# Tuning a nanobody against a Pseudomonas NIPSNAP family protein

The starting design is a 126-residue nanobody that has no reliably predicted position on its target, a NIPSNAP family protein from Pseudomonas. Every structure and outcome here is computed rather than measured.

Target sequence: MITCHLKYQIDPYQIPAFENYSRLWIRIVNRMGGTHHGYFLPAEGANNVAYCLFSFPSLADYERYREESKTDPECVSTFALAADKRFIVSTERSFMRPVLD

Starting nanobody: QVQLVETGGGLVQPGGSLRLSCTASGFAFNDAFMRWVRQAPGKGLEWLSGILPRSGKSTYADSVKGRFTISRDNAKNTLYLQMNSLQPDDTAVYFCAADPLHVTSVSIEDFWKEYWGQGTQVTVSS

Structure prediction before any mutation:
């Protein structure tokens, strides 16, 4: 099992838009064979950093998800939303070994 | 400028072996997930194997598991595929591809950036 960790720098004036984006991706990843562990938005401290974690059974499953997401209509429209609204300033992606129990 | 150059293809008899190499330049090889993909005549792309840059953990498609071995040499920016027990059904163009894992981007294109080689022909025939 492999876990994708995303660190986002976000526009603090567009947190509601980012939250909507987050809810869409939770559903999409779960539908496409992943397990989403949730998004974590600013509460106290920094107001412009968010995280998410999701897992796939293997690298092959993650790479299949990545390829399929390029043509999946919901993925395409969700990426277009971020590109249009610009609530994401930057992202940092890392892959981790999960310890969940 | 990014380049991925596959070498080591050729004609081999059934049951034979080949070792493919993919030499990379123009990007951070040591931070890229590397993979092998093939395309048989008249068919779509088939994902074969992938390898993580740091741990070297690898995965294989069932069609090649036990016969093919992916490896990498980060000091030489080179990816390898050792192919054993080749069969006529393994005849294809073999591509290497690179997916940078550490990505900082504000655009969709940069977030999903991937690189491909030109491919090398492998023919398994008696």
């Amino acid at each position: 099992m492999i876990t994708c960790h995303l660190k986002y720098q976000i526009d603090p004036y567009q947190i509601p838009a980012f939250e909507n984006y987050s809810r869409l991706w939770i559903r999409i990843v779960n539908r496409m064979g992943g397990t989403h562990h949730g998004y974590f938005l600013p509460a106290e401290g920094a107001n412009n950093v968010a995280y998410c974690l999701f897992s796939f059974p293997s690298l092959a499953d993650y790479e299949r998800y990545r390829e399929e997401s390029k043509t999946d209509p919901e993925c395409v429209s969700t990426f277009a939303l971020a590109a249009d609204k610009r609530f994401i300033v930057s992202t940092e992606r890392s892959f981790m070994r999960p310890v969940l129990d | 400028q990014v380049q991925l150059v596959e070498t080591g293809g050729g004609l081999v008899q059934p049951g034979g072996s080949l070792r493919l190499s993919c030499t990379a330049s123009g990007f951070a090889f040591n931070d890229a997930f590397m993979r092998w993909v093939r395309q048989a005549p008249g068919k779509g792309l088939e994902w074969l194997s992938g390898i993580l840059p740091r741990s070297g953990k690898s995965t294989y498609a069932d069609s090649v598991k036990g016969r093919f071995t992916i490896s990498r040499d980060n000091a030489k920016n080179t990816l390898y595929l050792q192919m054993n027990s080749l069969q006529p059904d393994d005849t294809a163009v073999y591509f290497c591809a690179a997916d940078p894992l550490h990505v900082t981007s504000v655009s969709i294109e940069d977030f999903w950036k991937e690189y491909w080689g030109q491919g090398t022909q492998v023919t398994v025939s008696s």

Numbering is sequential along each chain, not by an antibody scheme. All mutations are in the nanobody's binding loops, CDR1 to CDR3.

## Mutant 1

The model says that glutamate in place of Lys57 and arginine in place of Leu101 strengthen the interface. A defined pose appears, with Arg101 in CDR3 forming a salt bridge to target Glu92 and pairing backbones with target Arg93. Glu57 in CDR2 only grazes target Ile2 and Leu59. Neither mutation can take sole credit, and both carry forward.

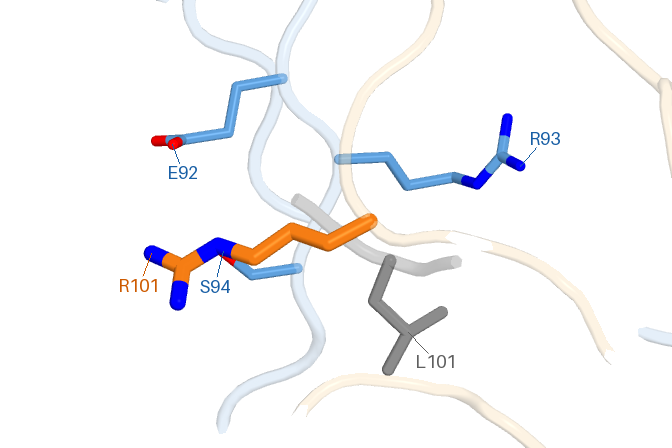
Arginine (orange) in place of Leu101 (gray) beside target Glu92, Arg93 and Ser94 (blue), with the old binder laid onto the new pose. These views use one predicted model apiece and draw its polar contacts as dashes; the discussion ignores those that don't recur across predictions.

## Mutant 2

Tyrosine in place of Arg35, with leucine in place of both Ile108 and Phe111, is predicted to destabilize the complex severely. In the best design so far, Arg35 forms a salt bridge with target Glu63, while Ile108 and Phe111 lie against Phe79 on a target helix. The mutant has no dependable pose, so lost charge or altered shape could be responsible.

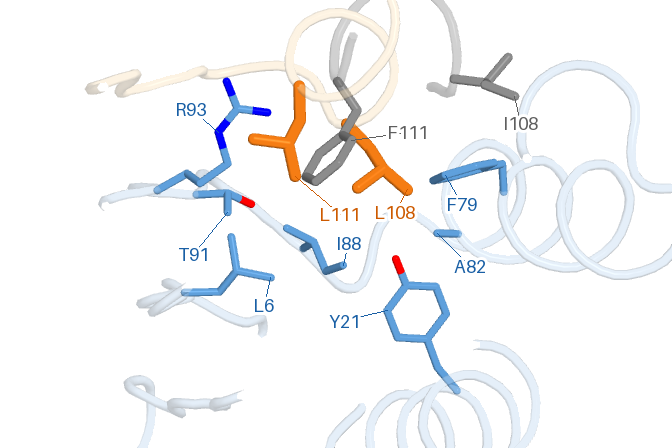
Leucine in place of Ile108 and Phe111, near target Leu6 and Phe79.

## Mutant 3

With isoleucine in place of Val106 and leucine in place of both Phe111 and Glu114, predicted binding falls sharply. Before mutation, Val106 rests on target Ala82 and Ile88, and Glu114 pairs with target Arg66. Leucine supplies neither a charge nor an aromatic ring, which may explain why no clear pose remains.

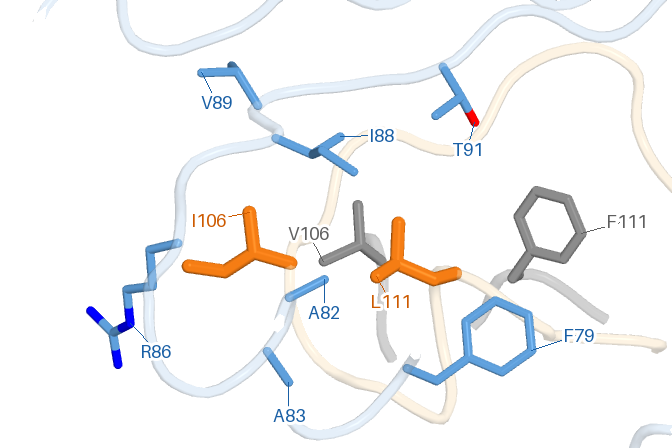
Leucine in place of Phe111 and isoleucine in place of Val106, near target Phe79, Ala82 and Ile88.

## Mutant 4

With glutamine in place of Arg101 and leucine in place of Glu114, modelled recognition is poorer. Neutral side chains cannot keep the salt bridges to target Glu92 and Arg66, and the pose becomes uncertain. The two losses need not matter equally.

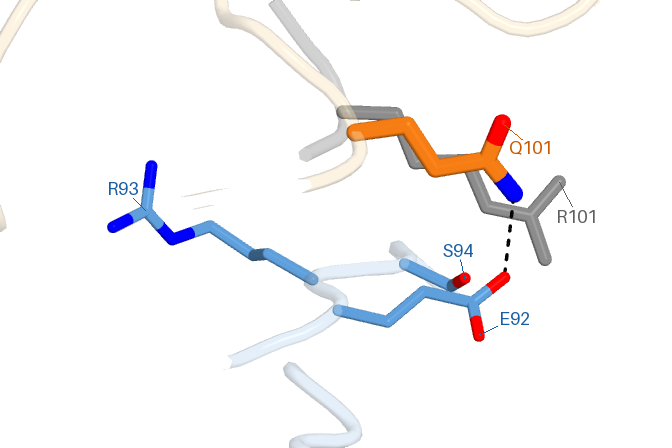
Glutamine in place of Arg101, near target Glu92 and Arg93.

## Mutant 5

The model says that isoleucine in place of Thr104, tyrosine in place of Trp112 and aspartate in place of Glu114 greatly weaken the interface. Thr104 hardly meets the target, but Trp112 lies across target Tyr62, Tyr65, Arg66 and Lys70 and hydrogen-bonds to Ser69. No settled pose survives, perhaps because a smaller ring and a shorter acid cannot reach their partners.

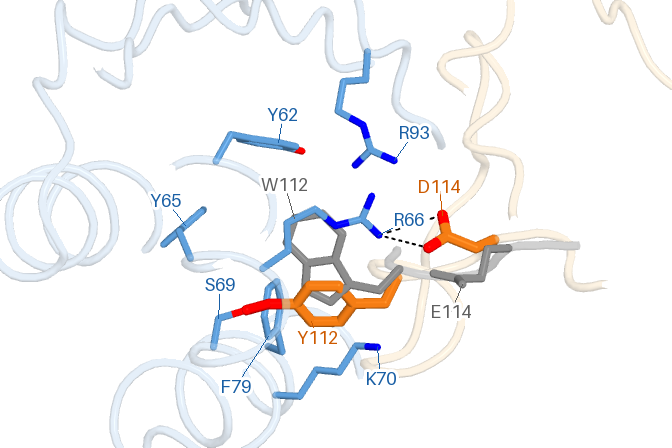
Tyrosine in place of Trp112 and aspartate in place of Glu114, near target Arg66, Ser69 and Lys70.

## Mutant 6

Isoleucine in place of both His102 and Ser105 is predicted to stabilize the complex greatly. Ile102 gives up a hydrogen bond to target Glu92 but still rests against it. Where Ser105 has no lasting contact, Ile105 lies against target Ile88, Val89 and Thr91 and pairs backbones with Val89. Isoleucine favors an extended backbone, so either mutation may help CDR3 align with this target strand. Both carry forward.

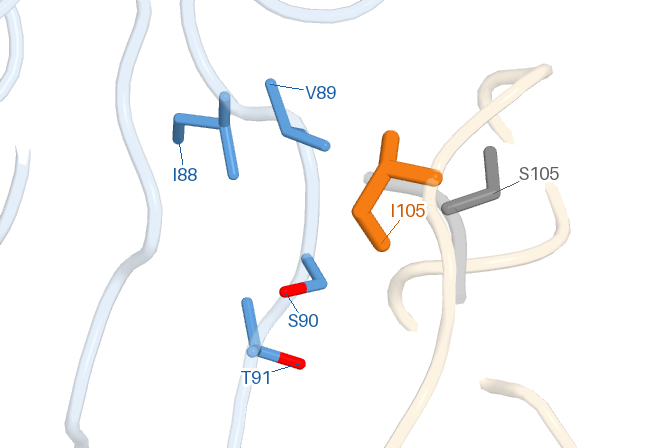
Isoleucine in place of Ser105, near target Ile88, Val89 and Thr91.

## Mutant 7

With leucine in place of both Arg101 and Phe111, and alanine in place of Ile105, expected binding drops steeply. No trustworthy pose emerges. Alanine lacks the bulk that Ile105 sets against the target strand, and leucine may fit target Phe79, Ala82 and Ile88 less well than Phe111 does. The charge at 101 also goes, so the causes cannot be separated.

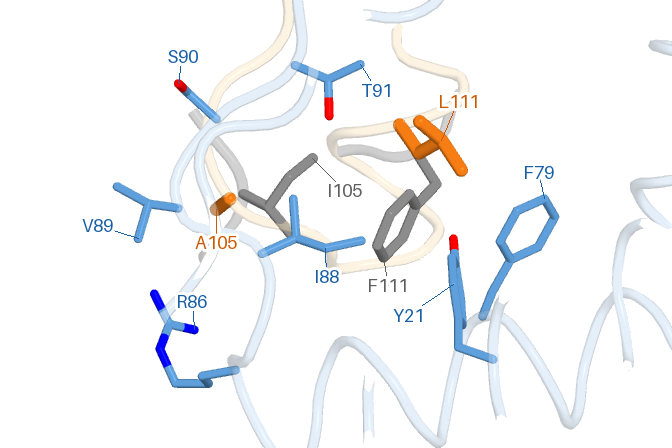
Leucine in place of Phe111 and alanine in place of Ile105, near target Phe79, Ile88 and Val89.

## Mutant 8

With arginine in place of Phe33 and tyrosine in place of Glu114, computed recognition is far poorer. In the best design so far, Phe33 in CDR1 touches target Leu59 and Glu63, and Glu114 now pairs with target Lys70. Adding charge beside a leucine or removing that salt bridge could explain the unresolved pose.

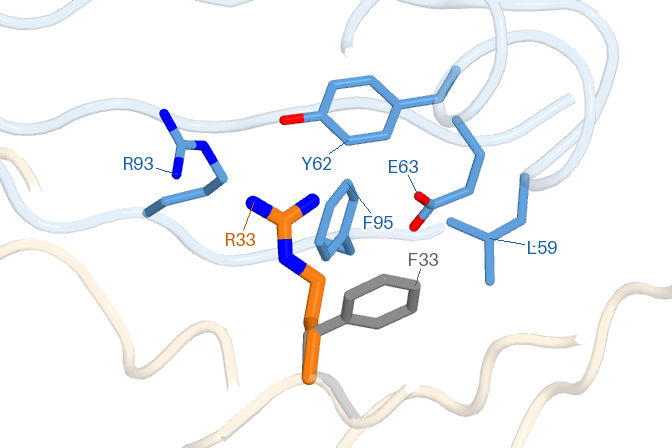
Arginine in place of Phe33, near target Leu59 and Glu63, with the mutant laid onto the earlier design's pose.

## Mutant 9

The model says that glutamine in place of Arg101 and methionine in place of Phe111 leave the interface about as strong. Gln101 loses the salt bridge, keeps the backbone pairing and adds a hydrogen bond to target Ser94, suggesting that charge is dispensable here. Flexible Met111 still reaches target Phe79 and Ala82, though not Ile88. Neither mutation is kept.

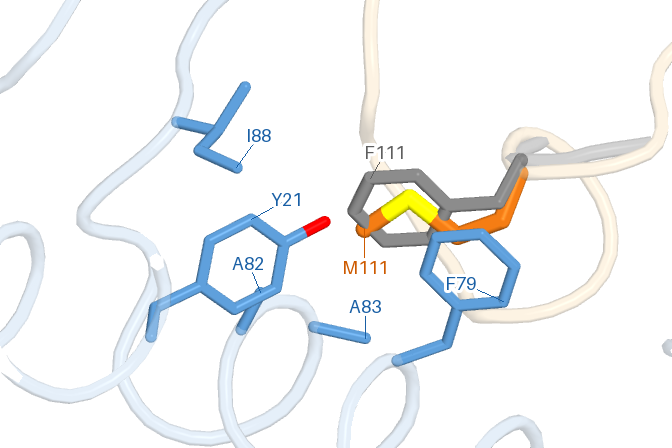
Methionine in place of Phe111, near target Phe79, Ala82 and Ile88.

## Mutant 10

Histidine in place of Ile102, asparagine in place of Ile105 and lysine in place of Phe111 are predicted to destabilize the complex severely. His102 trades packing against target Glu92 for a hydrogen bond to the Thr91 backbone. Asn105 keeps its backbone pairing but loses the packing, and Lys111 brings charge against target Trp25 and Phe79. These largely nonpolar surfaces probably suit polar replacements poorly.

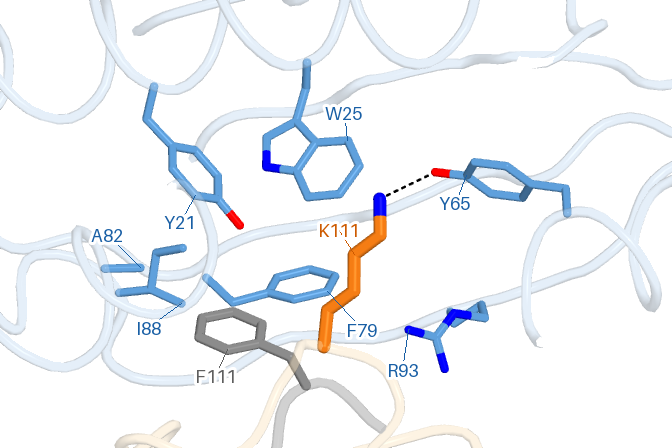
Lysine in place of Phe111, near target Trp25, Phe79 and Arg93.

## Mutant 11

With tryptophan in place of Val103, phenylalanine in place of Trp112 and glycine in place of Glu114, predicted binding falls sharply, leaving no convincing pose. Val103 pairs backbones with target Thr91, where a large ring might crowd the strand. Phenylalanine lacks tryptophan's hydrogen-bond donor for target Ser69, and glycine cannot form a salt bridge with target Lys70.

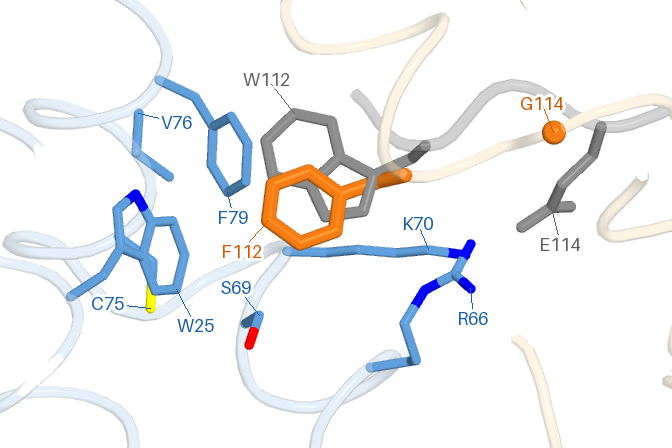
Phenylalanine in place of Trp112 and glycine in place of Glu114, near target Ser69, Lys70 and Val76.

## Mutant 12

With proline in place of Leu52 and valine in place of Thr59, modelled recognition is far poorer. Leu52 nestles against target Leu59 and Phe95, whereas Pro52 only brushes that leucine. The nanobody's Val59 retains threonine's contacts with target Leu59 and Ala60. Proline therefore seems the likelier cause, although nanobody Glu114 also approaches the like charge of target Glu67.

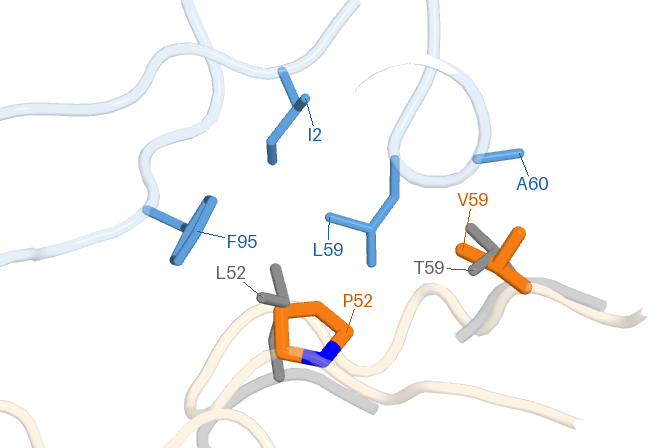
Valine in place of Thr59 and proline in place of Leu52, near target Leu59, Ala60 and Phe95.

## Mutant 13

The model says that glutamate in place of Arg101 and tryptophan in place of Ile105 greatly weaken the interface. Both keep their backbone pairing, but Glu101 sits near the negative charge of target Glu92. Trp105 adds a hydrogen bond to target Thr91, yet nanobody Phe111 loses touch with target Ala82 and Ile88. Repulsion and crowding are both plausible.

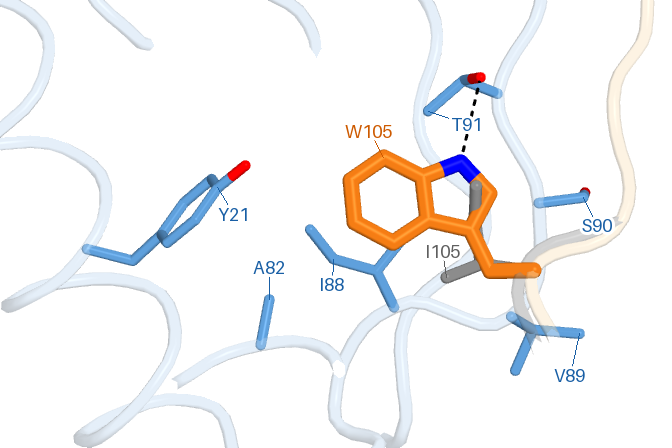
Tryptophan in place of Ile105, near target Ile88, Ser90 and Thr91.

## Mutant 14

Asparagine in place of Asp31, isoleucine in place of Phe33 and leucine in place of Arg101 are predicted to stabilize the complex. Position 31 has no lasting contact either way, while position 33 shifts from target Leu59 and Glu63 to Phe95. Leu101, the starting residue, loses the salt bridge but lies against target Arg93 and keeps their backbone pairing. The backbone of nanobody Pro100 now bonds to that arginine too. A closer fit may outweigh the lost charge, and all three mutations carry forward.

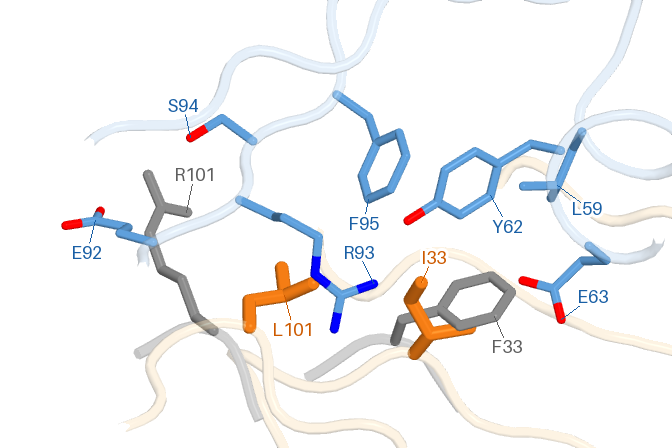
Leucine in place of Arg101 and isoleucine in place of Phe33, near target Glu92, Arg93 and Phe95.

## Mutant 15

With asparagine in place of Ser58, serine in place of Asp99 and tryptophan in place of Phe111, expected binding drops steeply. Position 58 stays peripheral, but Ser99 loses the salt bridge to target Arg93. Trp111 keeps phenylalanine's partners and reaches target Thr91, which nanobody Ile105 no longer touches. The missing charge or the extra bulk could be responsible.

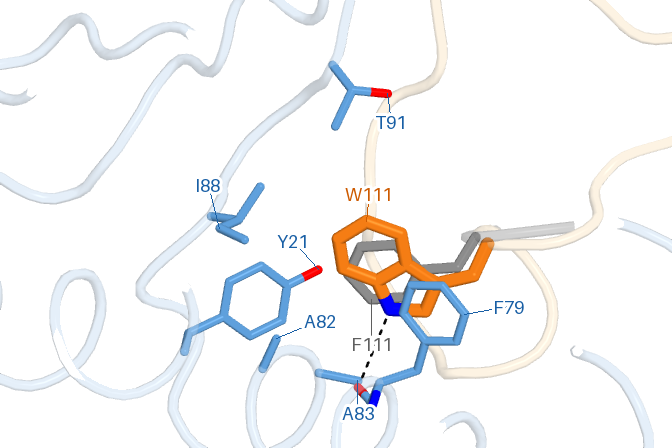
Tryptophan in place of Phe111, near target Phe79, Ile88 and Thr91.

## Mutant 16

With leucine in place of Glu57 and serine in place of Val103, computed recognition is about the same. Leu57 gains packing against target Leu59, and Ser103 preserves the bond to target Thr91, which needs only backbone atoms. Nanobody Asp99 and Glu114 move near acidic target residues, possibly offsetting any gain. Neither mutation is kept.

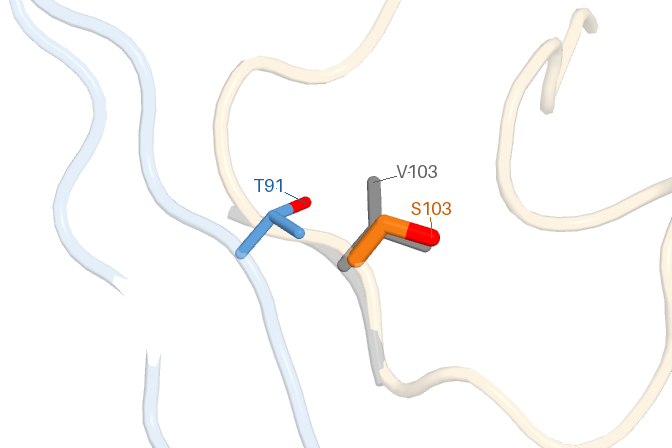
Serine in place of Val103, beside target Thr91.

## Mutant 17

The model says that glutamate in place of Val103 and isoleucine in place of Phe111 greatly weaken the interface. Glu103 gains a salt bridge to target Arg93, but Ile111 retains only target Phe79, and nanobody Ile105 and Ile108 also lose packing. The new charge pair apparently cannot make up for a looser CDR3.

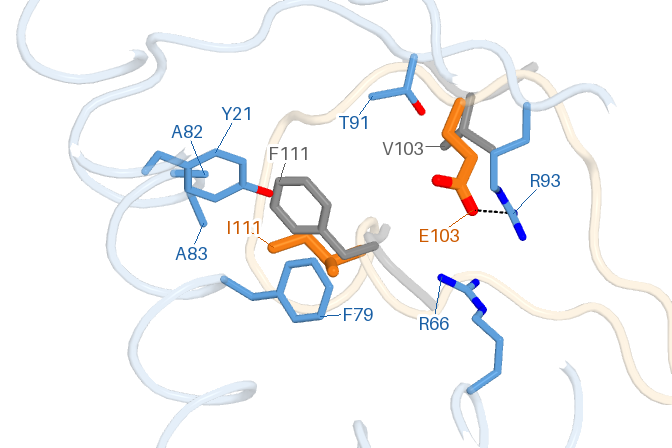
Isoleucine in place of Phe111 and glutamate in place of Val103, near target Phe79, Thr91 and Arg93.

## What this target wants

Mutant 14 is the best design overall, with far better predicted binding than the start. It differs from the start by carrying Asn31, Ile33, Glu57, Ile102 and Ile105.

Final nanobody: QVQLVETGGGLVQPGGSLRLSCTASGFAFNNAIMRWVRQAPGKGLEWLSGILPRSGESTYADSVKGRFTISRDNAKNTLYLQMNSLQPDDTAVYFCAADPLIVTIVSIEDFWKEYWGQGTQVTVSS

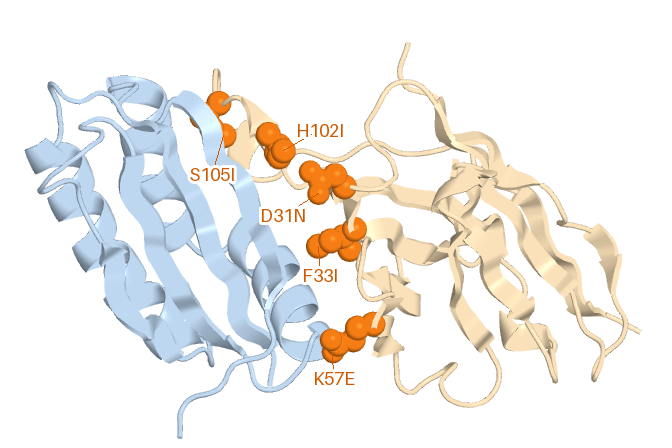
The final complex, with the target pale blue, the nanobody pale orange and side chains that differ from the start as orange spheres.

The predictions favor a CDR3 that pairs its backbone at 101, 103 and 105 with target Arg93, Thr91 and Val89, using medium-sized nonpolar side chains at 101, 102 and 105. Against the target's helices, they favor Ile108, Phe111 and Trp112 gathered around target Phe79. Methionine at 111 and serine at 103 appear tolerated.

Outside CDR3, the favored design sets Ile33 and Leu52 against target Phe95, Thr59 against target Leu59 and Ala60, and framework Trp47 against target Glu63. Its Arg35, Asp99 and Glu114 complement the charges of target Glu63, Arg93 and Lys70, respectively.

The predictions disfavor removing those charges, placing an acid at 101 or proline at 52, shrinking Trp112, or introducing tryptophan at 103, 105 or 111. Small or polar residues at 105 and leucine, isoleucine or lysine at 111 also fare poorly. Because every mutant combines mutations, each single-position preference remains an inference.